Scientist: The target is a universal stress protein from Micrococcaceae: MDAVKPVVVGVDGSEASLHALREGARMARLTEAPLTVVTAWQWPMLVVPEILADRAWSPHEEAERLAADAVRKALGEETPPGTTVVAREGPAALVLTRMSREASMLVVGSRGRGGFAGLVLGSVSSAVGGHARCPVLITHHSGHEAAQES

The starting minibinder is: NSVTLILDGEGEASEEVYRSLGIKPENAELSRGRFVVHIRPARPGDYNRLILDYPDAQGRLQRKEVTLAQLLRLMFLSPAEFLRRIAAIQ

Predicted starting complex, target first:
């Protein structure tokens, strides 16, 4: 396997993506690879002048916060040293597929948004699995249990 | 808690294998032409022993229990090397 290439984990803030992040961090540790955590973002479909003038709001900065929060929630103090957190503009599947060219492995959840469907592959994980240029690990999170504290 | 590993490389699996791995028909089209391995712990909470379901060279579903160390040595191989190596595991 190519030595310097990171394990890349796609996150969107869902419980499924937090599970993928935990598994991705484990893989990075076990393979002695760097960990990169990525979130994709796009400009809102409706953008009004008032939103454009609000310098306190940015989809890029919101995506960065989402990825950083995912790292804190999933890994906390177990975050590998040197972990990189990035936000990239574009549709999630395209962003991840492009990053696969410089990754040792991609890790994604089976679904992007938590739901009742269980082990069904989401549109992002399906598209990445079909187009990636590295191995793809798709993690399945059993979010159907009602025993979760909510 | 299971995972699906899609290996980059030469090997291909049939639609029957994708269905056996629990990939729904609408997703099989995206997996066509890829070598797909399903991985789950042999027992809940035991991440040191893993069950792999994978297609052999004829597209038939095979099952092998491996250690985590064995999985780490398998998961970066080409599909052909994966099949050769996993067949040697007792």
């Amino acid at each position: 396997m190519d030595a310097v290439k990171p394990v890349v984990v796609g996150v969107d803030g869902s419980e499924a993506s937090l599970h993928a992040l935990r598994e991705g961090a484990r893989m990075a540790r076990l393979t002695e690879a760097p960990l990169t955590v990525v979130t994709a973002w796009q400009w809102p479909m409706l953008v009004v002048p008032e939103i454009l003038a609000d310098r306190a709001w940015s989809p890029h900065e919101e995506a960065e916060r989402l990825a950083a929060d995912a790292v804190r929630k999933a890994l906390g103090e177990e975050t590998p040293p040197g972990t990189t957190v990035v936000a990239r503009e574009g549709p999630a599947a395209l962003v991840l597929t492009r990053m696969s060219r410089e990754a040792s492995m991609l890790v994604v959840g089976s679904r992007g948004r938590g739901g009742f469907a269980g082990l069904v592959l989401g549109s992002v994980s399906s598209a990445v699995g079909g187009h990636a240029r590295c191995p793809v690990l798709i993690t399945h999170h059993s979010g159907h249990e009602a025993a979760q504290e909510s | 808690n299971s995972v699906t590993l899609i290996l980059d490389g030469e090997g291909e699996a049939s639609e029957e294998v994708y269905r056996s791995l629990g990939i729904k028909p609408e997703n099989a089209e995206l997996s066509r032409g890829r070598f797909v391995v399903h991985i789950r712990p042999a027992r809940p909470g035991d991440y040191n022993r893993l069950i792999l379901d994978y297609p052999d060279a004829q597209g038939r579903l095979q099952r092998k229990e491996v250690t985590l160390a064995q999985l780490l040595r398998l998961m970066f191989l080409s599909p052909a090397e994966f099949l050769r190596r996993i067949a040697a595991i007792q």

All structures and changes in binding here are computed predictions, not laboratory measurements.

With the starting design as the reference, does the binder attach better after Asn1Thr, Leu72Phe and Met75Trp?

Colleague: No, it is predicted to attach far less well. In the binder's third helix, Leu72 rests on target Leu30, and Met75 on target Met27 and Met105, while binder Asn1 only grazes the target. The candidate has no reliable bound position. The larger rings may crowd that hydrophobic patch, but the three effects cannot be separated here.

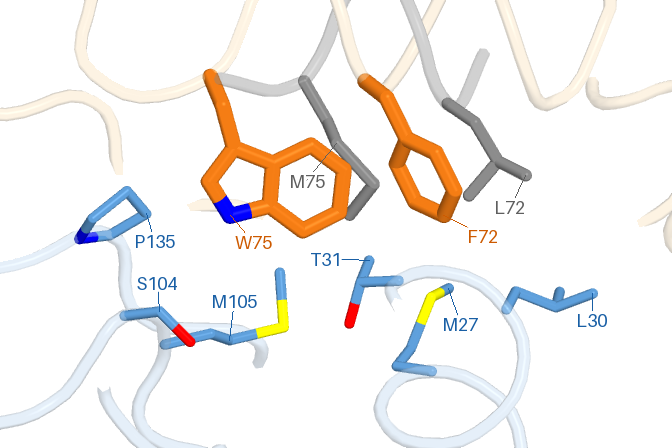
Met75Trp and Leu72Phe near target Met27, Leu30 and Met105, with old side chains gray, new ones orange and target residues blue. In every panel, a dashed line is a polar contact in that particular model; the discussion ignores those that don't recur across predictions.

Scientist: Following Ser2Lys, how does the binder compare with the reference?

Colleague: Its predicted binding is worse. Ser2, in the binder's first strand, forms a backbone-to-backbone hydrogen bond with target His140. Lysine could in principle keep that bond, and the candidate's placement is uncertain, so the contacts don't explain the loss.

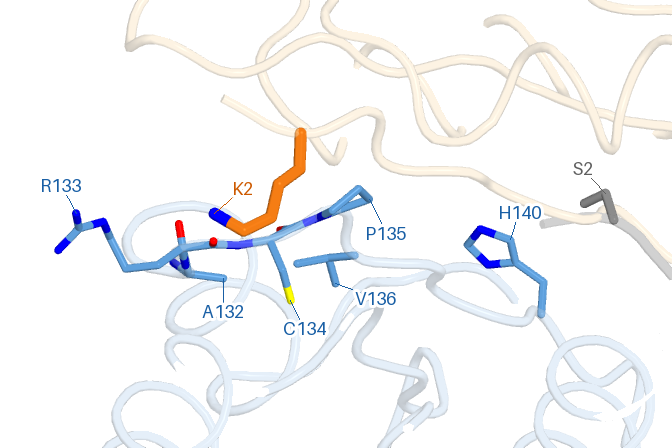
Ser2Lys laid onto the reference pose, with target His140 among the residues drawn.

Scientist: True or false: with Asn27Met, Arg34Val and Leu72Arg, the binder no longer binds as well as the reference.

Colleague: True, it is expected to bind less well. Binder Asn27 hydrogen-bonds to target Ser126, binder Arg34 brushes the target near Gly130, and binder Leu72 meets target Leu30. The new contacts are unresolved. Losing a polar group or putting a charge beside leucine could each contribute.

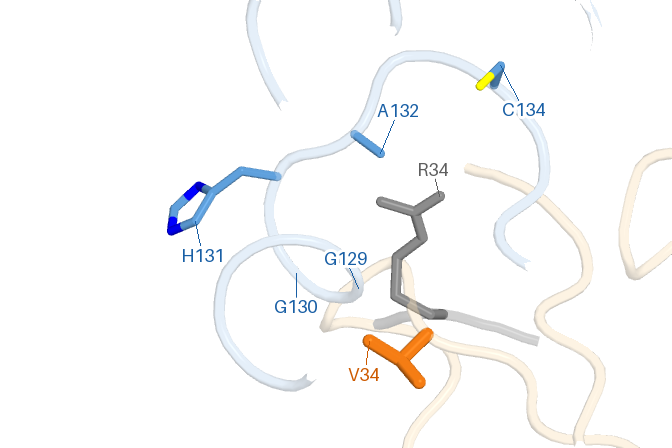
Arg34Val overlaid on the reference pose near target Gly129, Gly130 and His131.

Scientist: Does it attach better after Leu30Arg?

Colleague: No, the modelled attachment is weaker. The binder's own Leu30, in its second helix, lies against target Ser126. No dependable arrangement emerges with arginine, whose long, charged side chain may fit that spot poorly.

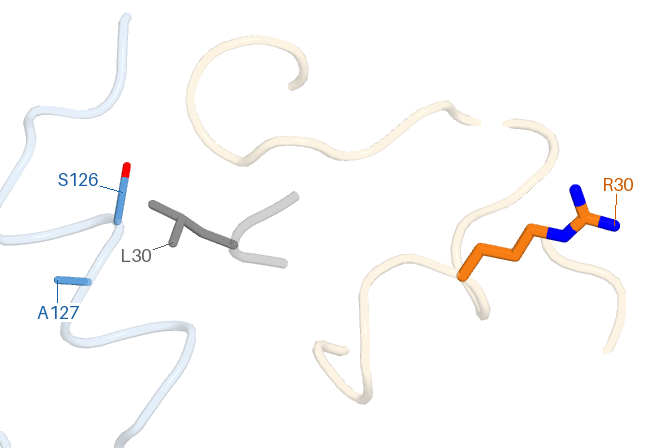
Leu30Arg superimposed on the reference pose beside target Ser126 and Ala127.

Scientist: How does the candidate with Leu5Lys, Asp8Asn and Asn27Asp compare?

Colleague: It is predicted to bind far worse. Binder Leu5 touches target Leu137, binder Asp8 meets target Arg133 and Cys134, and binder Asn27 bonds to target Ser126. Lysine beside a hydrophobic leucine is a plausible problem, but the new complex is uncertain and no replacement is isolated.

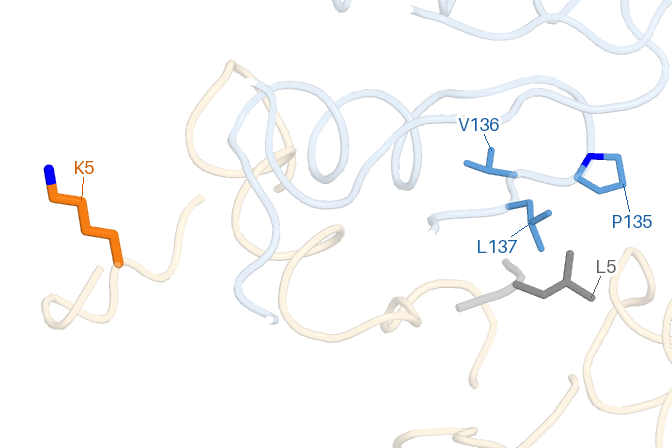
Leu5Lys laid onto the reference pose near target Pro135, Val136 and Leu137.

Scientist: True or false: Met75Arg leaves binding weaker than in the reference.

Colleague: True, according to the prediction. Binder Met75 nestles against target Met27 and Met105. The candidate cannot be placed reliably, perhaps because those nonpolar side chains offer arginine's charge no partner.

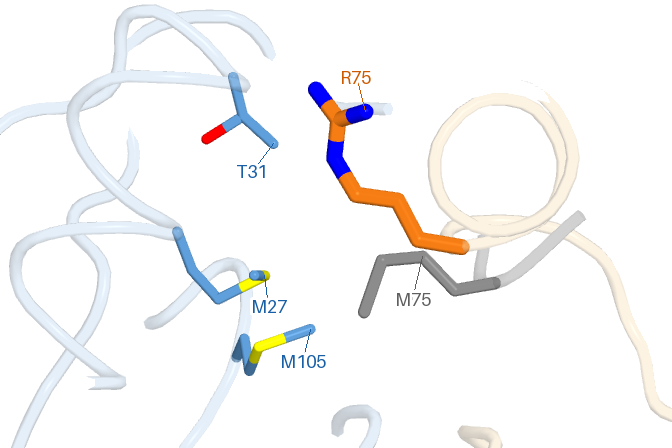
Met75Arg overlaid on the reference pose near target Met27, Thr31 and Met105.

Scientist: Does the binder attach better with Met75Trp alone?

Colleague: No, it is expected to attach less well. Tryptophan stays hydrophobic, yet the fit against the two target methionines gives way to an uncertain complex. Together with the arginine result, this suggests that the site prefers a flexible, nonpolar side chain of moderate size.

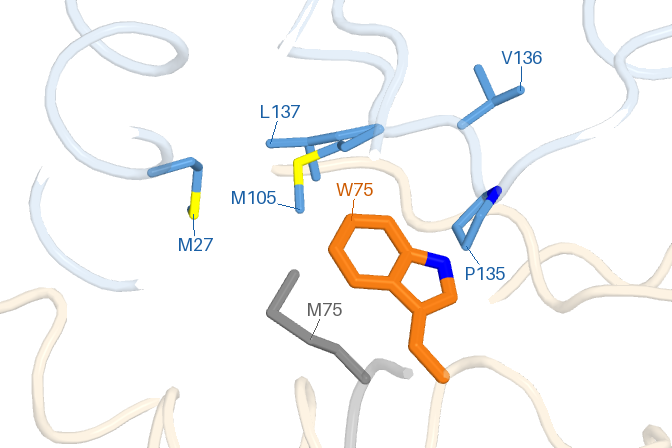
Met75Trp near target Met27, Met105 and Leu137.

Scientist: Following Ile6Tyr, how does binding compare?

Colleague: It is computed to be worse. Binder Ile6 pairs its backbone with target Val136 and sits against target Gly129. Glycine allows a close approach, which may leave too little room for a ring, though tyrosine's own contacts are unresolved.

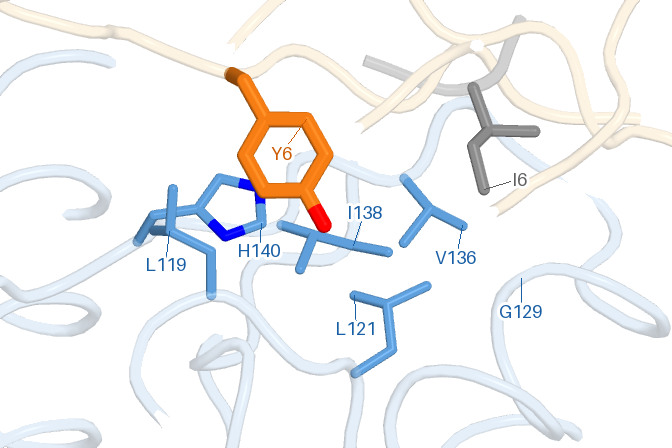
Ile6Tyr superimposed on the reference pose near target Gly129, Val136 and Ile138.

Scientist: True or false: with Ile6Met, the binder falls short of the reference.

Colleague: True, predicted binding weakens. Again the contacts with target Gly129 and Val136 cannot be confirmed. Since both tyrosine and methionine lose, isoleucine's compact, branched shape, which suits strands, may matter more than hydrophobicity alone.

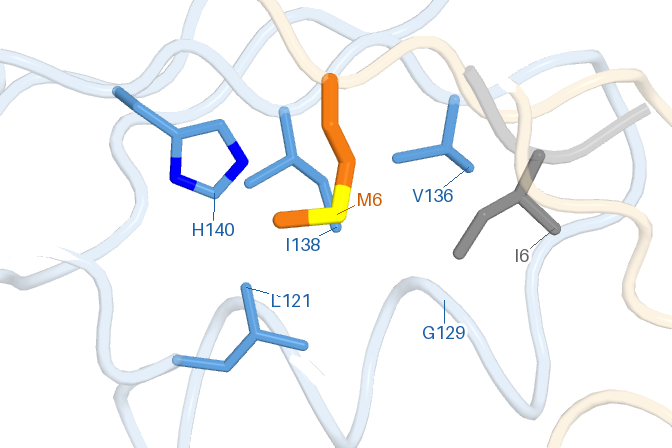
Ile6Met laid onto the reference pose near target Leu121, Gly129 and Val136.

Scientist: Does it attach better after Leu5Gln, Ile6Met and Asp8Gln together?

Colleague: No, it is modelled as attaching less well. Ile6Met is already unfavorable alone, and Leu5Gln makes the partner of target Leu137 polar. Without a trustworthy complex, the effect of Asp8Gln near target Arg133 is unknown.

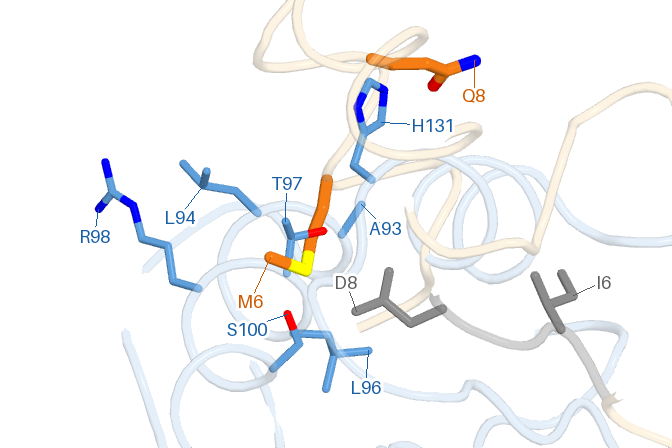
Ile6Met and Asp8Gln overlaid on the reference pose, with target Leu96, Thr97 and His131 among those drawn.

Scientist: How does the binder fare with Ser2Arg, Lys24Arg and Leu68Ala?

Colleague: Its predicted binding is far worse. Binder Ser2 pairs with target His140, binder Lys24 has no consistent contact, and binder Leu68 leans on target Leu30. Alanine may be too short to keep that packing, but the new placement is unclear and the cause could be shared.

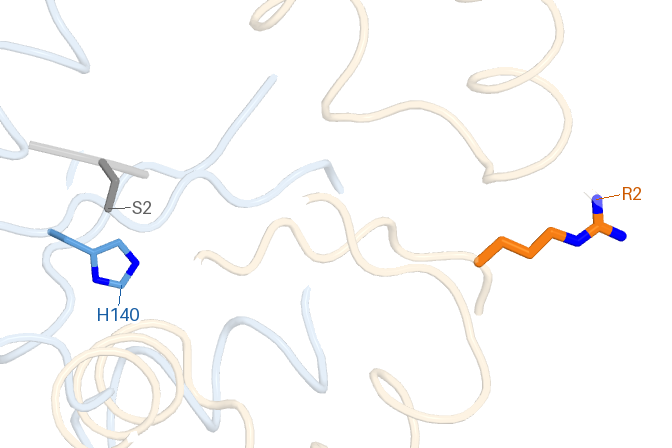
Ser2Arg superimposed on the reference pose beside target His140.

Scientist: True or false: with Ser31Leu, the binder no longer binds as well as the reference.

Colleague: False; it is predicted to bind far better and becomes the reference. Ser31, in the binder's second helix, has no lasting contact, whereas leucine reaches target Gly129. It probably covers helix surface that glycine leaves exposed. Binder Arg34 also settles against target Gly130, while binder Tyr47 loses touch with target Arg26.

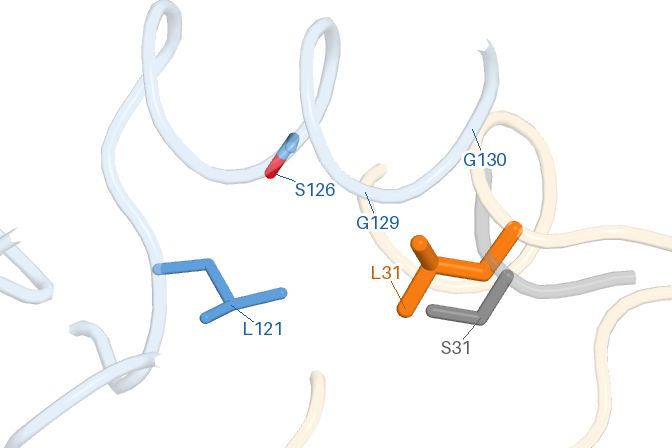
Ser31Leu near target Leu121, Ser126, Gly129 and Gly130.

Scientist: Does that design attach better after Ile23Pro?

Colleague: No, it is expected to attach far less well. Binder Ile23 lies in a loop with no stable target contact, and the candidate has no reliable placement, so contacts don't explain this. Proline may distort the loop leading into the second helix.

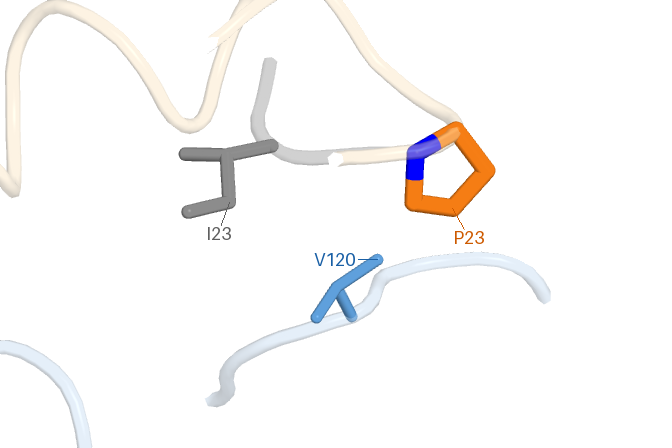
Ile23Pro laid onto the reference pose near target Val120.

Scientist: Following Tyr47Arg, how does the binder compare?

Colleague: It binds better in the prediction, so the replacement is kept. Unlike the tyrosine, this loop arginine lies against target Arg26 and makes a backbone-mediated hydrogen bond with it. Binder Arg32 also gains a hydrogen bond to the backbone of target Gly130, and touches both it and His131. These gains apparently outweigh having two positive charges close together.

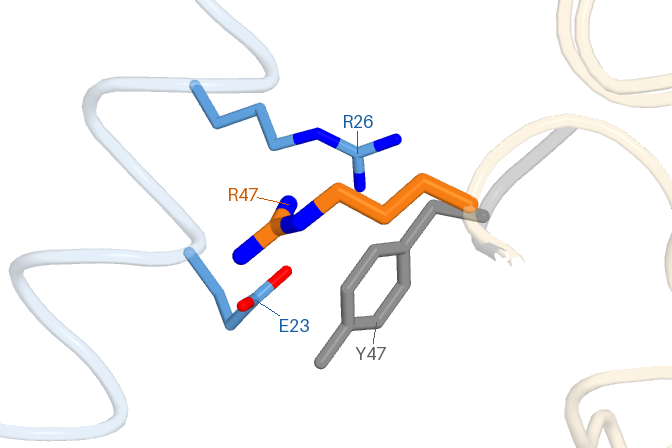
Tyr47Arg near target Glu23 and Arg26.

Scientist: True or false: Val3Tyr, Asp8Pro and Asn27Asp together weaken binding.

Colleague: False; predicted binding improves, and all three carry forward. Binder Tyr3 keeps valine's contacts with target Leu137 and Thr139 and adds hydrogen bonds to target Glu23 and Arg26, as suits a ring with a polar tip. Binder Pro8 adds target Pro135 to the Arg133 and Cys134 contacts. Binder Asn27 by now bonds to the backbone of target Leu121, and aspartate reaches that of Gly122 too. Elsewhere, binder Leu7 gains target Pro135, and binder Leu31 gains target Leu121. No single replacement can take the credit.

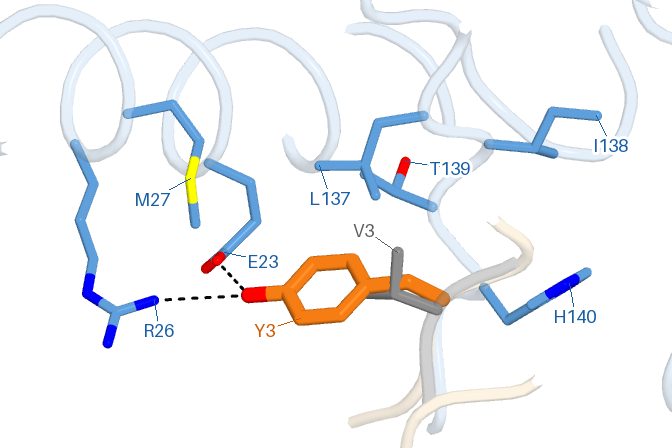
Val3Tyr near target Glu23, Arg26, Leu137 and Thr139.

Scientist: Does the binder attach better after Ser2Met, Tyr3Arg and His38Arg?

Colleague: No, the computed attachment is weaker. Binder Met2 keeps the backbone bond to target His140. Binder Arg3 trades tyrosine's hydrogen bonds for a salt bridge with target Glu23, but brings positive charge near target Arg26. Binder Arg38 loses histidine's contact with target Leu119, and binder Leu5, Leu30 and Leu31 also lose some packing. The salt bridge seems insufficient compensation.

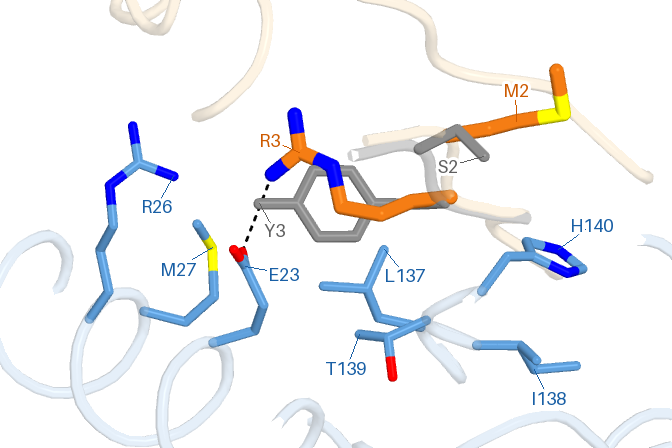
Tyr3Arg and Ser2Met near target Glu23, Arg26 and His140.

Scientist: How does the candidate with Leu31Arg, Leu68Lys and Phe76Leu compare?

Colleague: It is predicted to bind far worse. Binder Arg31 gives up leucine's contacts with target Leu121, Ser126 and Gly129, and binder Asp27 also lets go of Leu121. Binder Lys68 exchanges packing against target Leu30 for likely repulsion from target Arg26. Binder Leu76 keeps target Met105 but swaps Thr31 for Pro135. The loss fits the value of binder Leu31, though all three may contribute.

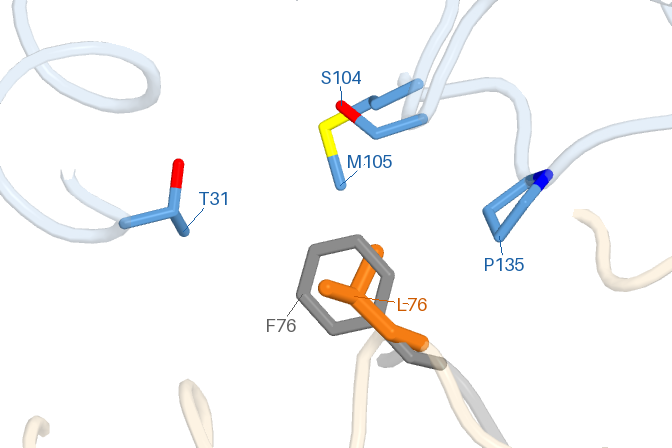
Phe76Leu near target Thr31, Met105 and Pro135.

Scientist: True or false: with Ser2Asp, Pro8Ile and Lys24Arg, binding falls below the reference.

Colleague: True, it is modelled as weaker. Binder Asp2 and Ile8 keep their positions' target partners. Binder Arg24 still touches target Val120 and bonds to the backbone of target Leu121, but approaches the like charge of target Arg111. Meanwhile binder Asp27 loses its own bond to Leu121, and binder Leu7 and Leu30 lose some packing. Repulsion or these indirect losses may be responsible.

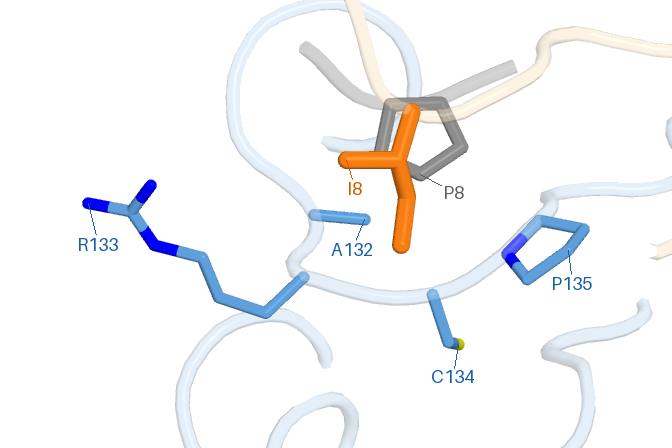
Pro8Ile near target Arg133, Cys134 and Pro135.

Scientist: Does it attach better after Lys24Val?

Colleague: No, predicted attachment is about as before, so the reference stays. Valine touches target Val120, as lysine does, and adds a backbone-to-backbone hydrogen bond with target Leu119. An extra bond need not bring a net gain.

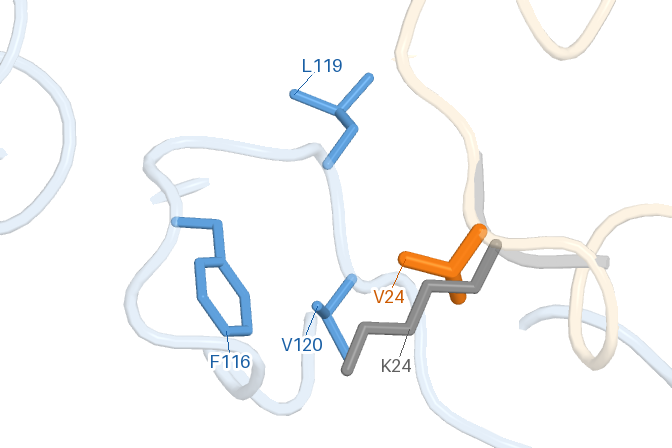
Lys24Val near target Phe116, Leu119 and Val120.

Scientist: Which design is best overall?

Colleague: The one carrying Val3Tyr, Asp8Pro, Asn27Asp, Ser31Leu and Tyr47Arg, which is predicted to bind far better than the start, with a confidently modelled interface. Its sequence is: NSYTLILPGEGEASEEVYRSLGIKPEDAELLRGRFVVHIRPARPGDRNRLILDYPDAQGRLQRKEVTLAQLLRLMFLSPAEFLRRIAAIQ

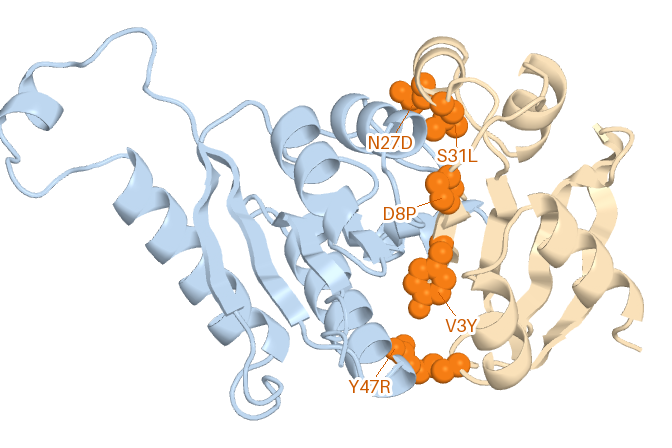
The final complex, with the target pale blue, the binder pale orange and side chains that differ from the start as orange spheres.

Scientist: What does this target want from a binder?

Colleague: The predictions favor a binder strand whose Ser2, Thr4 and Ile6 pair by backbone with target His140, Ile138 and Val136, with binder Leu5 against target Leu137. They also favor nonpolar helix faces. Binder Leu31, the clearest single gain, covers target Leu121, Ser126 and Gly129, with binder Leu30 alongside. Binder Leu68, Leu72, Met75 and Phe76 cover the patch around target Met27, Leu30 and Met105.

Around that core, they favor binder Arg47, which in the final design forms a salt bridge with target Glu23, while binder Arg32 and Arg34 bond to the target backbone around Gly130. Binder Tyr3, Pro8 and Asp27 are supported as a group.

They argue against charges at binder positions 30 and 75, and probably 31 and 68. Also disfavored are tryptophan at 75, tyrosine or methionine at 6, lysine at 2 and proline at 23.